Client: The target is bacterial small ribosomal subunit protein bS20: MANHKSEIKRAKQNEVRRLRNRSNKSRVKTAVKAVRLTVAEAALDRIEADLNAAKSIIDRAAQKGVIHRRTAARKISRLTRLVNTAKQS

The starting nanobody is: QLQLVESGGGLVQAGGSMRLSCAASRNTDDFTVGWHRQAPGKQRELVAKILKTSTYYADSVKGRFTISRDNTKNTVYLQMNSLKVEDTAVYYCAALDMLRAQSYWGQGTQVTVSS

Structure prediction before any mutation:
């Protein structure tokens, strides 16, 4: 009897966590897409700001455990390389 | 991997027009392709860029230059109208592989605008 209420509470907490993780993953995807669009549009005046914002979002997702640290490092590295190459092109 | 060859440069009077061509060794649909120029003693600057149908122009050339693409010839053009002496530079075609973050450059073509 006591374990039933505990199981219901745990299930609700897991659902809230899953929704927050999905939202944070979507924010990461959106931030990456924004940087890639800025590069494609040659908006060089915004390019460092967009990269820095994306780095912050990716780092926070990793800190919250939403994505693995290795995945976050890879995403940041790839975006930084793209931005640096775009500035030279 | 990707070779770019510029052509169409030369000598032209101020107020005149000129069209530059950038022939690619293969399809560049997934690349940004653009034109940069470098005048003697100056830093190289982006002039115009195209990705699919999206275009960008530097403020100094807006309304005078038009970038376009012919996918059947793997060629990107820069139509330059109302040319000014300050447009004198070596013009370079460049392509950026958005997936690999690699850039490719042509050899450059000289554009000289005389007064």
């Amino acid at each position: 009897m006591a374990n039933h209420k505990s199981e219901i509470k745990r299930a609700k907490q897991n659902e809230v966590r899953r929704l927050r993780n999905r939202s944070n993953k979507s924010r990461v995807k959106t931030a990456v897409k924004a940087v890639r669009l800025t590069v494609a549009e040659a908006a060089l005046d915004r390019i460092e700001a967009d990269l820095n914002a994306a780095k912050s979002i990716i780092d926070r997702a990793a800190q919250k455990g939403v994505i693995h640290r290795r995945t976050a490092a890879r995403k940041i590295s790839r975006l930084t390389r793209l931005v640096n190459t775009a500035k030279q092109s | 991997q990707l070779q770019l060859v510029e052509s169409g440069g030369g000598l032209v009077q101020a107020g005149g027009s000129m069209r530059l061509s950038c022939a690619a060794s293969r399809n560049t649909d997934d690349f940004t392709v653009g034109w940069h120029r470098q005048a003697p003693g100056k830093q190289r600057e982006l002039v115009a860029k195209i990705l699919k149908t999206s275009t960008y122009y530097a403020d100094s050339v807006k309304g005078r230059f038009t970038i376009s693409r012919d996918n059947t010839k793997n060629t990107v053009y820069l139509q330059m109208n109302s040319l000014k002496v300050e447009d004198t530079a070596v013009y370079y075609c460049a392509a950026l592989d958005m997936l690999r973050a690699q850039s490719y450059w042509g050899q450059g073509t000289q554009v000289t605008v005389s007064s």

Where is the site?

Consultant: It spans two mostly helical stretches of the target, Arg36 to Ala42 and Arg78 to Ser89. Numbering is sequential along each chain, not by an antibody scheme. Every structure and effect on binding here is computed by a predictive model, not measured.

Client: What does Ala101 to Ile do, in the binder's CDR3?

Consultant: Ala101 has no reliable contacts, since the starting design cannot be placed with confidence. The mutant ranks higher and becomes the template, the design that further mutations build on. Ile101 rests against target Arg78, Arg81 and Leu82, probably covering the leucine and the arginines' hydrocarbon stems better than alanine can.

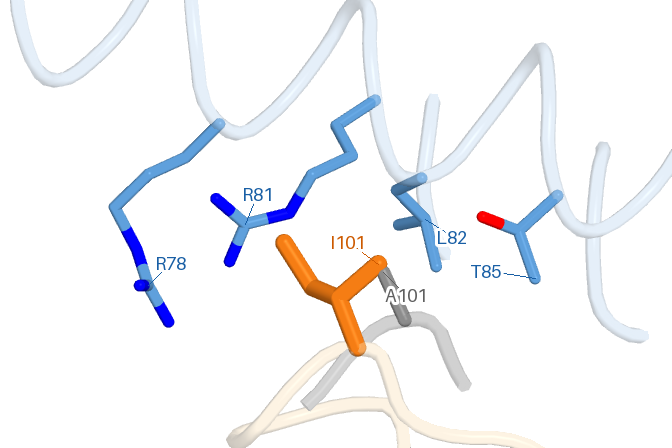
Ala101 to Ile, with the old side chain gray, the new one orange, and target Arg78, Arg81, Leu82 and Thr85 blue. In every panel, a dashed line is a polar contact in that particular model; the description keeps to bonds found in a majority of the models.

Client: What about Lys49 to Arg, Leu51 to Trp and Tyr56 to Phe in CDR2, with Ile101 to Met?

Consultant: Lys49 grazes target Val39, Ala40 and Ala42; Leu51 meets Ala40, Tyr56 meets Glu41 and Ala42, and Ile101 covers the Leu82 patch. The predicted loss is large. No dependable pose remains, and no single mutation can be blamed.

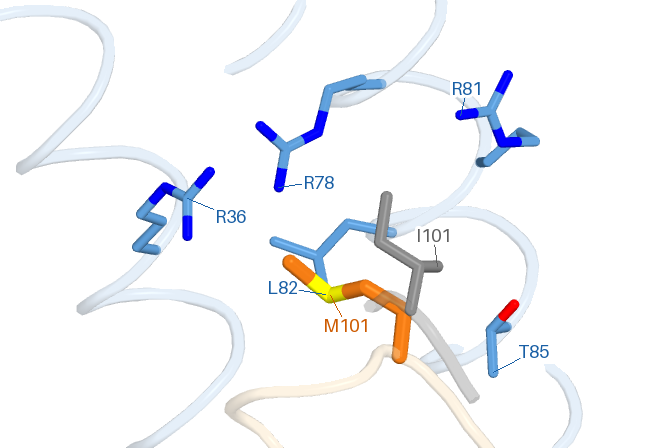
Ile101 to Met, with target Arg78, Arg81 and Leu82.

Client: And Ile101 to Glu alone?

Consultant: Replacing the isoleucine beside target Arg78, Arg81 and Leu82 ranks far lower. The placement becomes uncertain, suggesting that nonpolar contact matters more here than matching the arginines' charge.

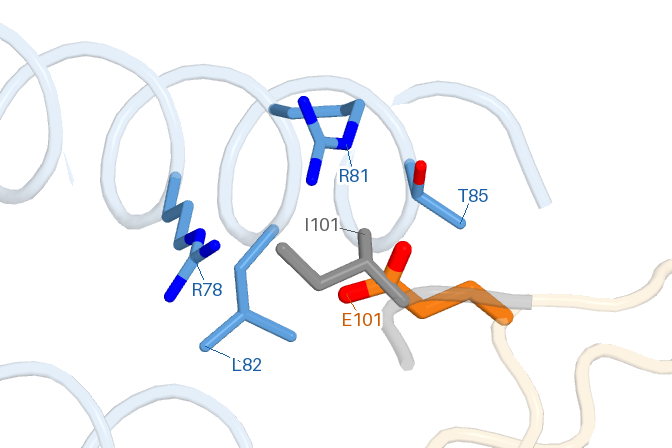
Ile101 to Glu, with target Arg78, Arg81 and Leu82.

Client: How does Thr32 to Pro fare, in CDR1?

Consultant: Thr32 lies against target Ala40. Proline brings a predicted gain and joins the template. It keeps that contact, while binder Lys49 settles against target Ala42. The ring may suit the small nonpolar alanine, or steady the loop.

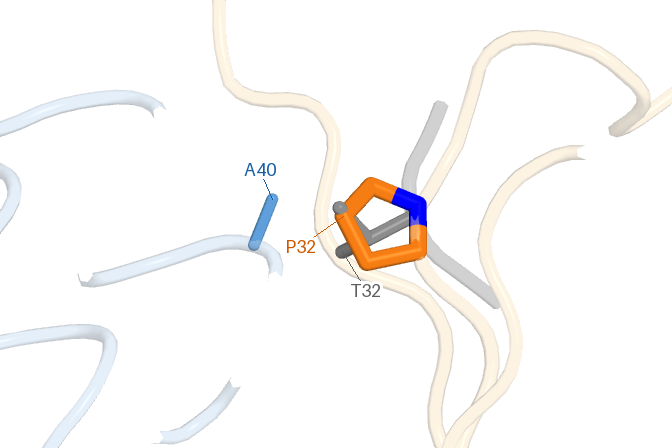
Thr32 to Pro, with target Ala40.

Client: Suppose we combine Pro32 to Ser, Leu51 to Asn, Tyr56 to Phe and Ser103 to Asp?

Consultant: Pro32 and Leu51 share target Ala40, Tyr56 touches Ala42, and Ser103 in CDR3 brushes Thr85 and Ser89. This mutant is far inferior by the score and lacks a trustworthy pose. Polar groups around target Ala40 may contribute, though that effect is not isolated.

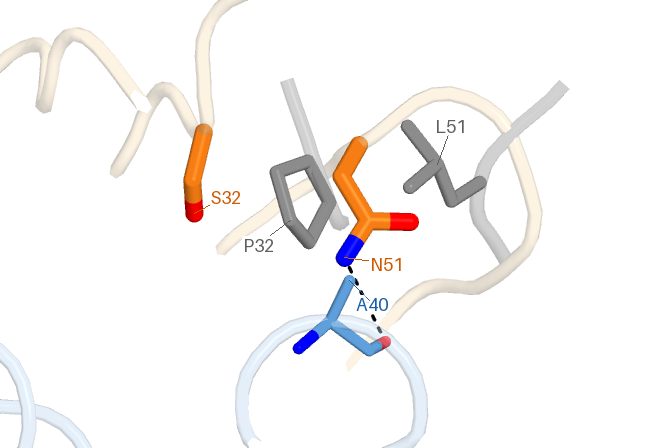
Leu51 to Asn and Pro32 to Ser, with target Ala40.

Client: What of Ile101 to Gln?

Consultant: The isoleucine still covers target Arg78, Arg81 and Leu82, and glutamine gives a large predicted loss. No clear pose emerges. Since glutamine is neutral, polarity or shape seems enough to disrupt this contact.

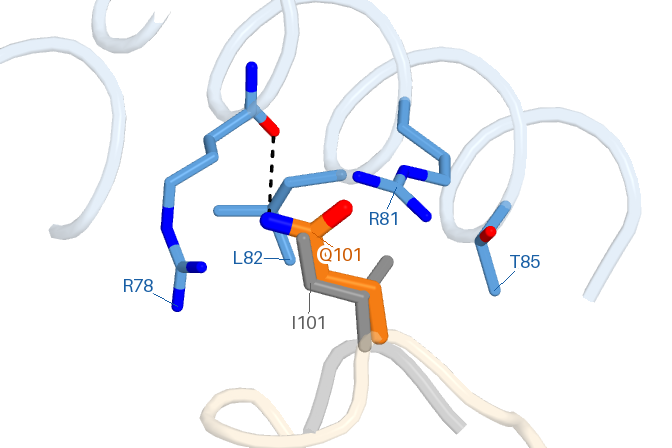
Ile101 to Gln, with target Arg78, Arg81 and Leu82.

Client: And Ile101 to Glu, now with Pro32 present?

Consultant: It replaces the same contact with the target's Leu82 patch and again ranks far lower. The pose is unresolved, so proline apparently cannot compensate.

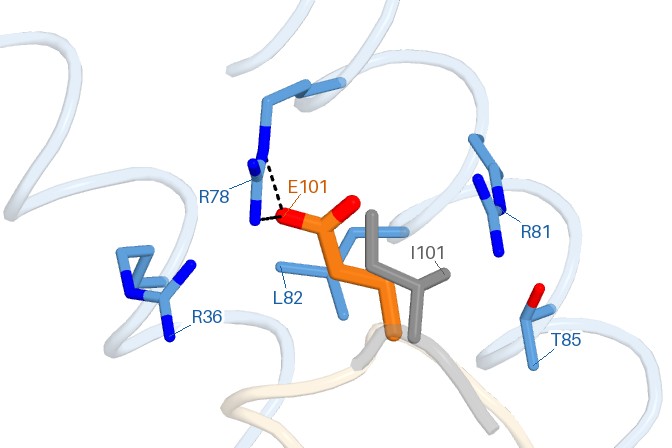
Ile101 to Glu, with target Arg36, Arg78, Arg81 and Leu82.

Client: What happens with Val33 to Met, in CDR1?

Consultant: Val33 has no lasting contact with the target. The ranking is essentially unchanged, and the template keeps valine. Methionine finds no steady partner either, which probably explains the tie.

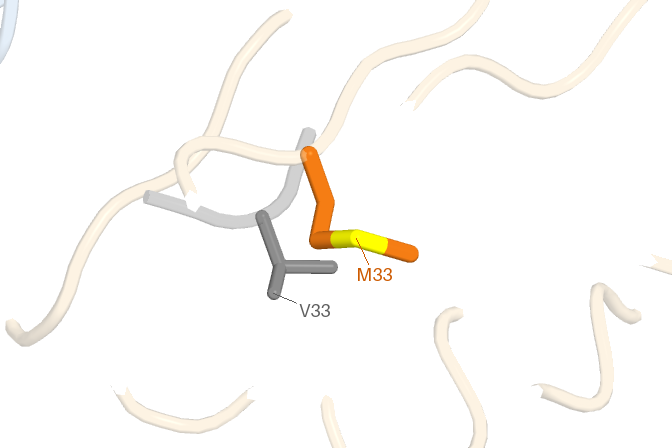
Val33 to Met, with no target residue near enough to draw.

Client: How about Pro32 to Leu, Tyr56 to Val, Leu99 to Tyr and Ile101 to Lys?

Consultant: Pro32, Tyr56 and Ile101 meet target Ala40, Ala42 and the Leu82 patch respectively, while Leu99 in CDR3 makes a backbone hydrogen bond to target Arg78. The result is a large predicted loss, without a credible pose. Lysine beside the target's arginines is a plausible but unproven cause.

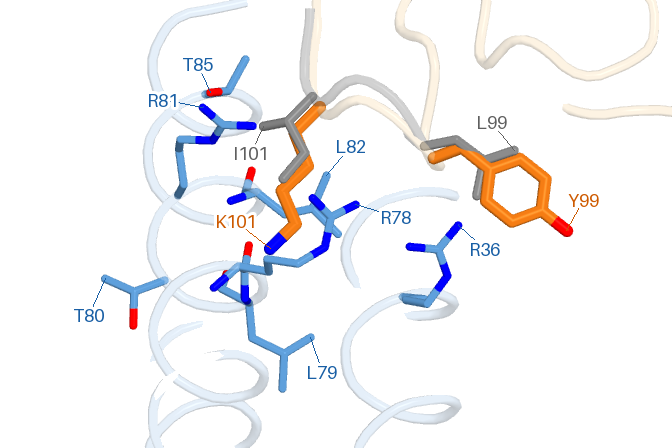
Ile101 to Lys and Leu99 to Tyr, overlaid on the template's pose, with target Arg36, Arg78, Arg81 and Leu82.

Client: And Leu51 to Tyr?

Consultant: Leu51 sits on target Ala40. Tyrosine is superior by the score and is carried forward. It stays on Ala40, while binder Lys49 gains a hydrogen bond to the target's Val39 backbone and binder Ser54 touches and hydrogen-bonds to Glu41. Binder Met98 loses contact with Val39. The larger ring may seat CDR2 more favorably.

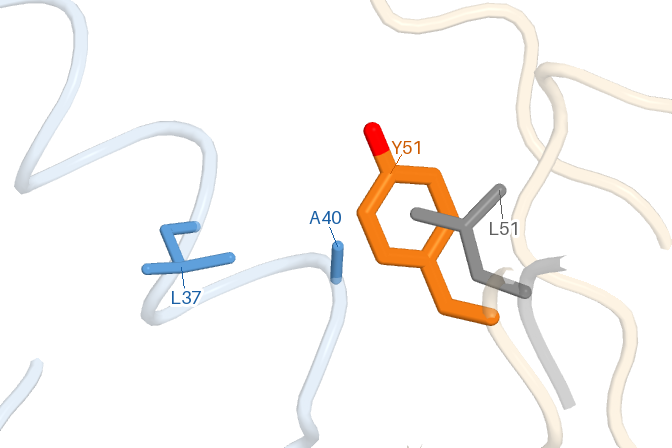
Leu51 to Tyr, with target Leu37 and Ala40.

Client: What does Ser103 to Glu do?

Consultant: Ser103 only skims target Thr85 and Ser89. The mutant ranks about level, so serine stays. Glutamate leans on Thr85 and hydrogen-bonds to Ser89, and binder Lys49 and Tyr51 reach target Ala40 and Leu37 respectively. These added contacts bring no evident benefit.

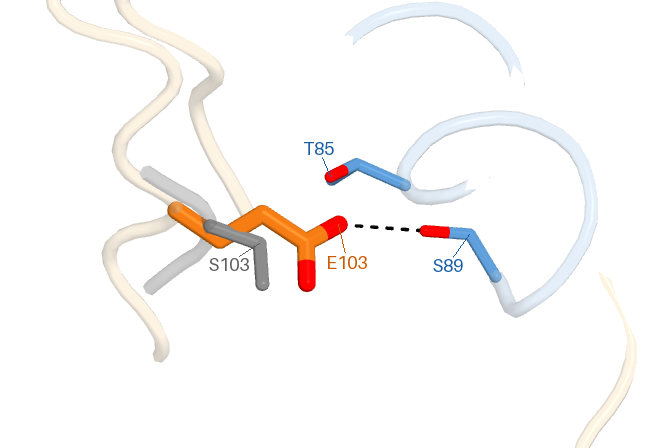
Ser103 to Glu, with target Thr85 and Ser89.

Client: What about Lys49 to Ile, Tyr56 to Ile, Leu99 to Gln and Ile101 to Ser?

Consultant: Lys49 and Leu99 bond to target Val39 and Arg78, while Tyr56 and Ile101 cover Ala42 and the Leu82 patch. The combination ranks far lower and cannot be placed reliably. Serine fits the pattern of other polar residues at 101, but its companions may also matter.

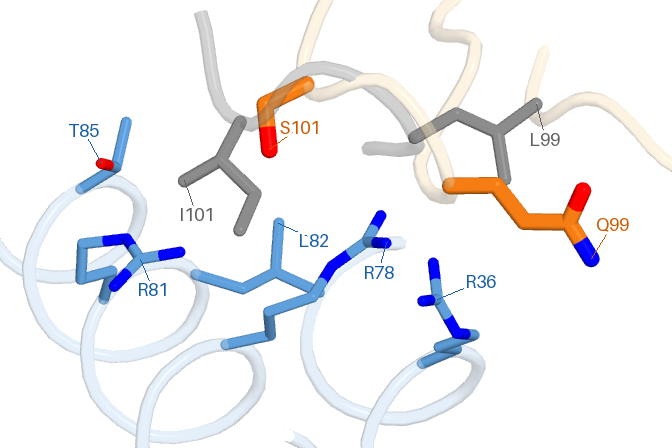
Ile101 to Ser and Leu99 to Gln, with target Arg36, Arg78, Arg81 and Leu82.

Client: And Tyr51 to Trp, Ser54 to Asn, Tyr56 to Leu and Ile101 to Leu?

Consultant: In that order, the old residues touch target Ala40, Glu41, Ala42 and the Leu82 patch. By the score, this mutant is far inferior. Yet Trp51 meets target Leu37 and Ala40, Asn54 keeps the Glu41 hydrogen bond with less packing, and both leucines retain their predecessors' partners. The contacts do not explain so large a drop.

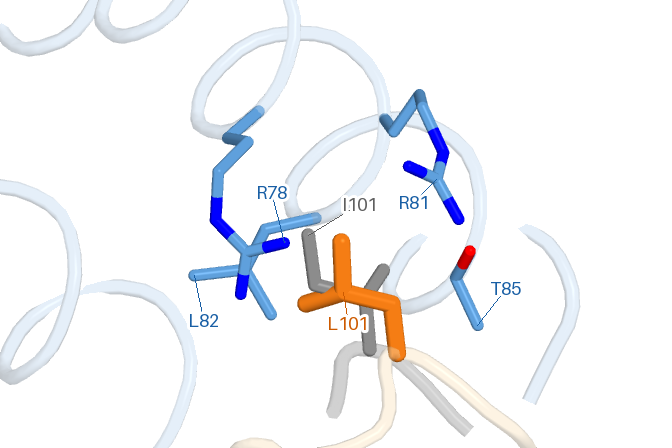
Ile101 to Leu, with target Arg78, Arg81 and Leu82.

Client: How does Tyr56 to Arg compare?

Consultant: Tyr56 rests on target Ala42. There is little predicted change, and the template stands. Arginine contacts target Ala42 and Ala43 and bonds to the Ala42 backbone, but binder Lys49 and Ser54 lose their hydrogen bonds to Val39 and Glu41. These effects may cancel.

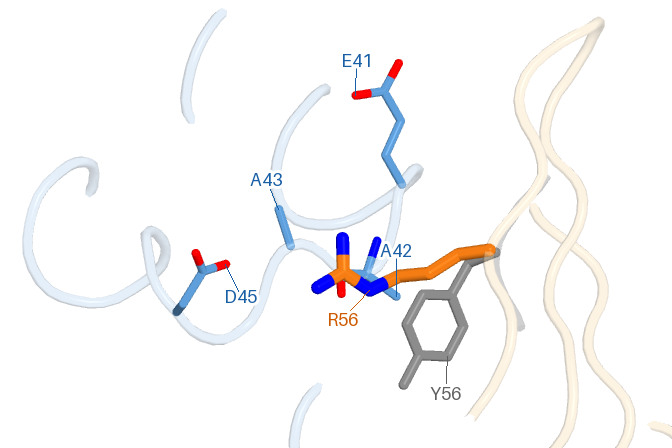
Tyr56 to Arg, with target Glu41, Ala42, Ala43 and Asp45.

Client: Suppose we take Pro32 to Asp, Leu99 to Gln, Ile101 to Trp and Ser103 to Gln?

Consultant: Pro32 touches target Ala40, Leu99 bonds to Arg78, Ile101 covers the Leu82 patch, and Ser103 grazes Thr85 and Ser89. A large predicted loss follows, with no convincing pose. Tryptophan may be too bulky at 101, though it is not tested alone.

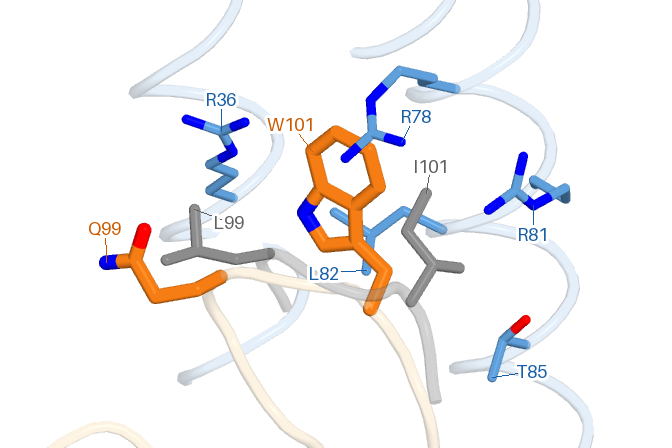
Ile101 to Trp and Leu99 to Gln, overlaid on the template's pose, with target Arg36, Arg78, Arg81 and Leu82.

Client: What about Ser54 to Lys, Tyr56 to Phe, Leu99 to Asp and Ser103 to Asn?

Consultant: Ser54 bonds to target Glu41, Tyr56 touches Ala42, Leu99 bonds to Arg78, and Ser103 brushes Thr85 and Ser89. This mutant ranks higher, and all four mutations enter the template. Lys54 forms a salt bridge with target Glu41, and Asp99 forms one with target Arg36 while keeping its backbone bond. Phe56 stays on Ala42. Asn103 hydrogen-bonds to Ser89 and the backbone of Thr85, a residue that binder Ile101 now touches too. Complementary charges plausibly help, but no mutation earns individual credit.

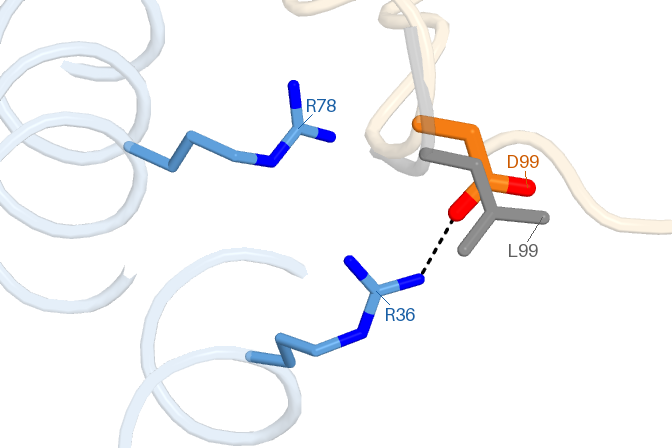
Leu99 to Asp, with target Arg36 and Arg78.

Client: And Met98 to Asp, in CDR3?

Consultant: Met98 lies against target Arg36, Ala40 and Leu82, with a backbone hydrogen bond to Arg36. Aspartate is far inferior by the score. It forms a salt bridge with Arg36 and still touches Leu82, but loses Ala40 and the backbone bond. A charge pair seemingly cannot replace a long nonpolar chain spanning both helices.

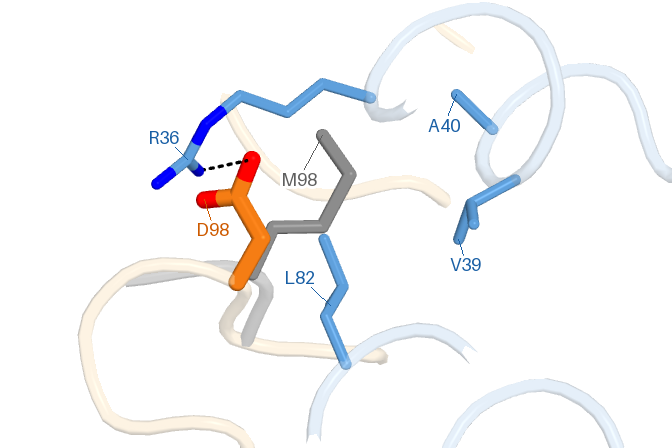
Met98 to Asp, with target Arg36, Val39, Ala40 and Leu82.

Client: What does Pro32 to Glu do?

Consultant: Pro32 sits against target Ala40. The mutant roughly ties with the template, which keeps proline. However, the pose differs, with Glu32 hydrogen-bonding to the target's Ser56, so the tie does not show that glutamate suits the Ala40 surface.

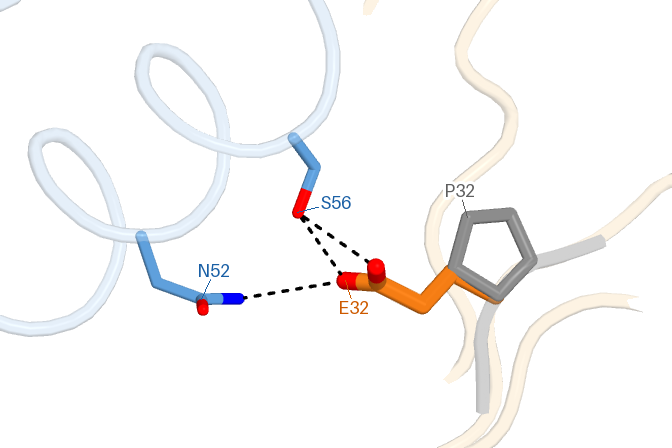
Pro32 to Glu, with the old binder laid onto the new pose beside target Asn52 and Ser56.

Client: Which design ranks highest overall?

Consultant: The current template, carrying Pro32, Tyr51, Lys54, Phe56, Asp99, Ile101 and Asn103. It ranks far above the start and has a confident predicted interface. Its sequence is: QLQLVESGGGLVQAGGSMRLSCAASRNTDDFPVGWHRQAPGKQRELVAKIYKTKTFYADSVKGRFTISRDNTKNTVYLQMNSLKVEDTAVYYCAALDMDRIQNYWGQGTQVTVSS

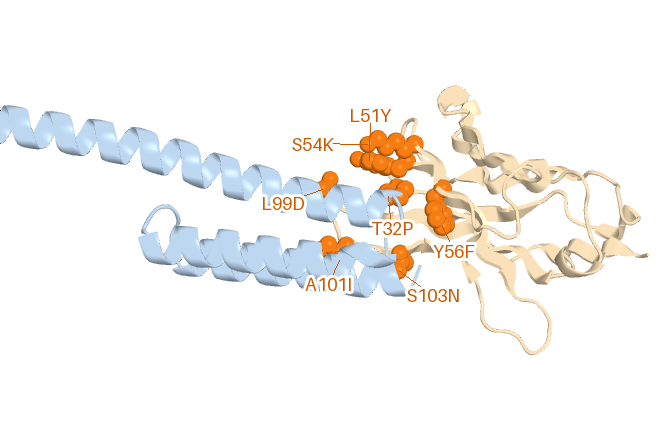
The whole final complex, with the target pale blue, the binder pale orange, and side chains that differ from the start as orange spheres.

Client: So what does this target want from a binder?

Consultant: The predictions favor a nonpolar core in CDR3: isoleucine at 101 against target Arg78, Arg81, Leu82 and Thr85, and methionine at 98 spanning Arg36, Ala40 and Leu82. They also favor proline at 32 and tyrosine at 51 over target Ala40.

Around that core they favor, as a group, Lys54 opposite target Glu41, Asp99 opposite Arg36, Phe56 on Ala42, and Asn103 bonding to Thr85 and Ser89. Binder Lys49 bonds to the target's Val39 backbone, Leu96 meets target Ala86, and framework His36 and Trp105 meet target Ser89, though none of these is probed alone.

They disfavor alanine, glutamate or glutamine at 101 and aspartate at 98, despite the nearby arginines. Charge appears better placed beside the nonpolar core than within it, and extra contacts alone do not ensure a predicted gain.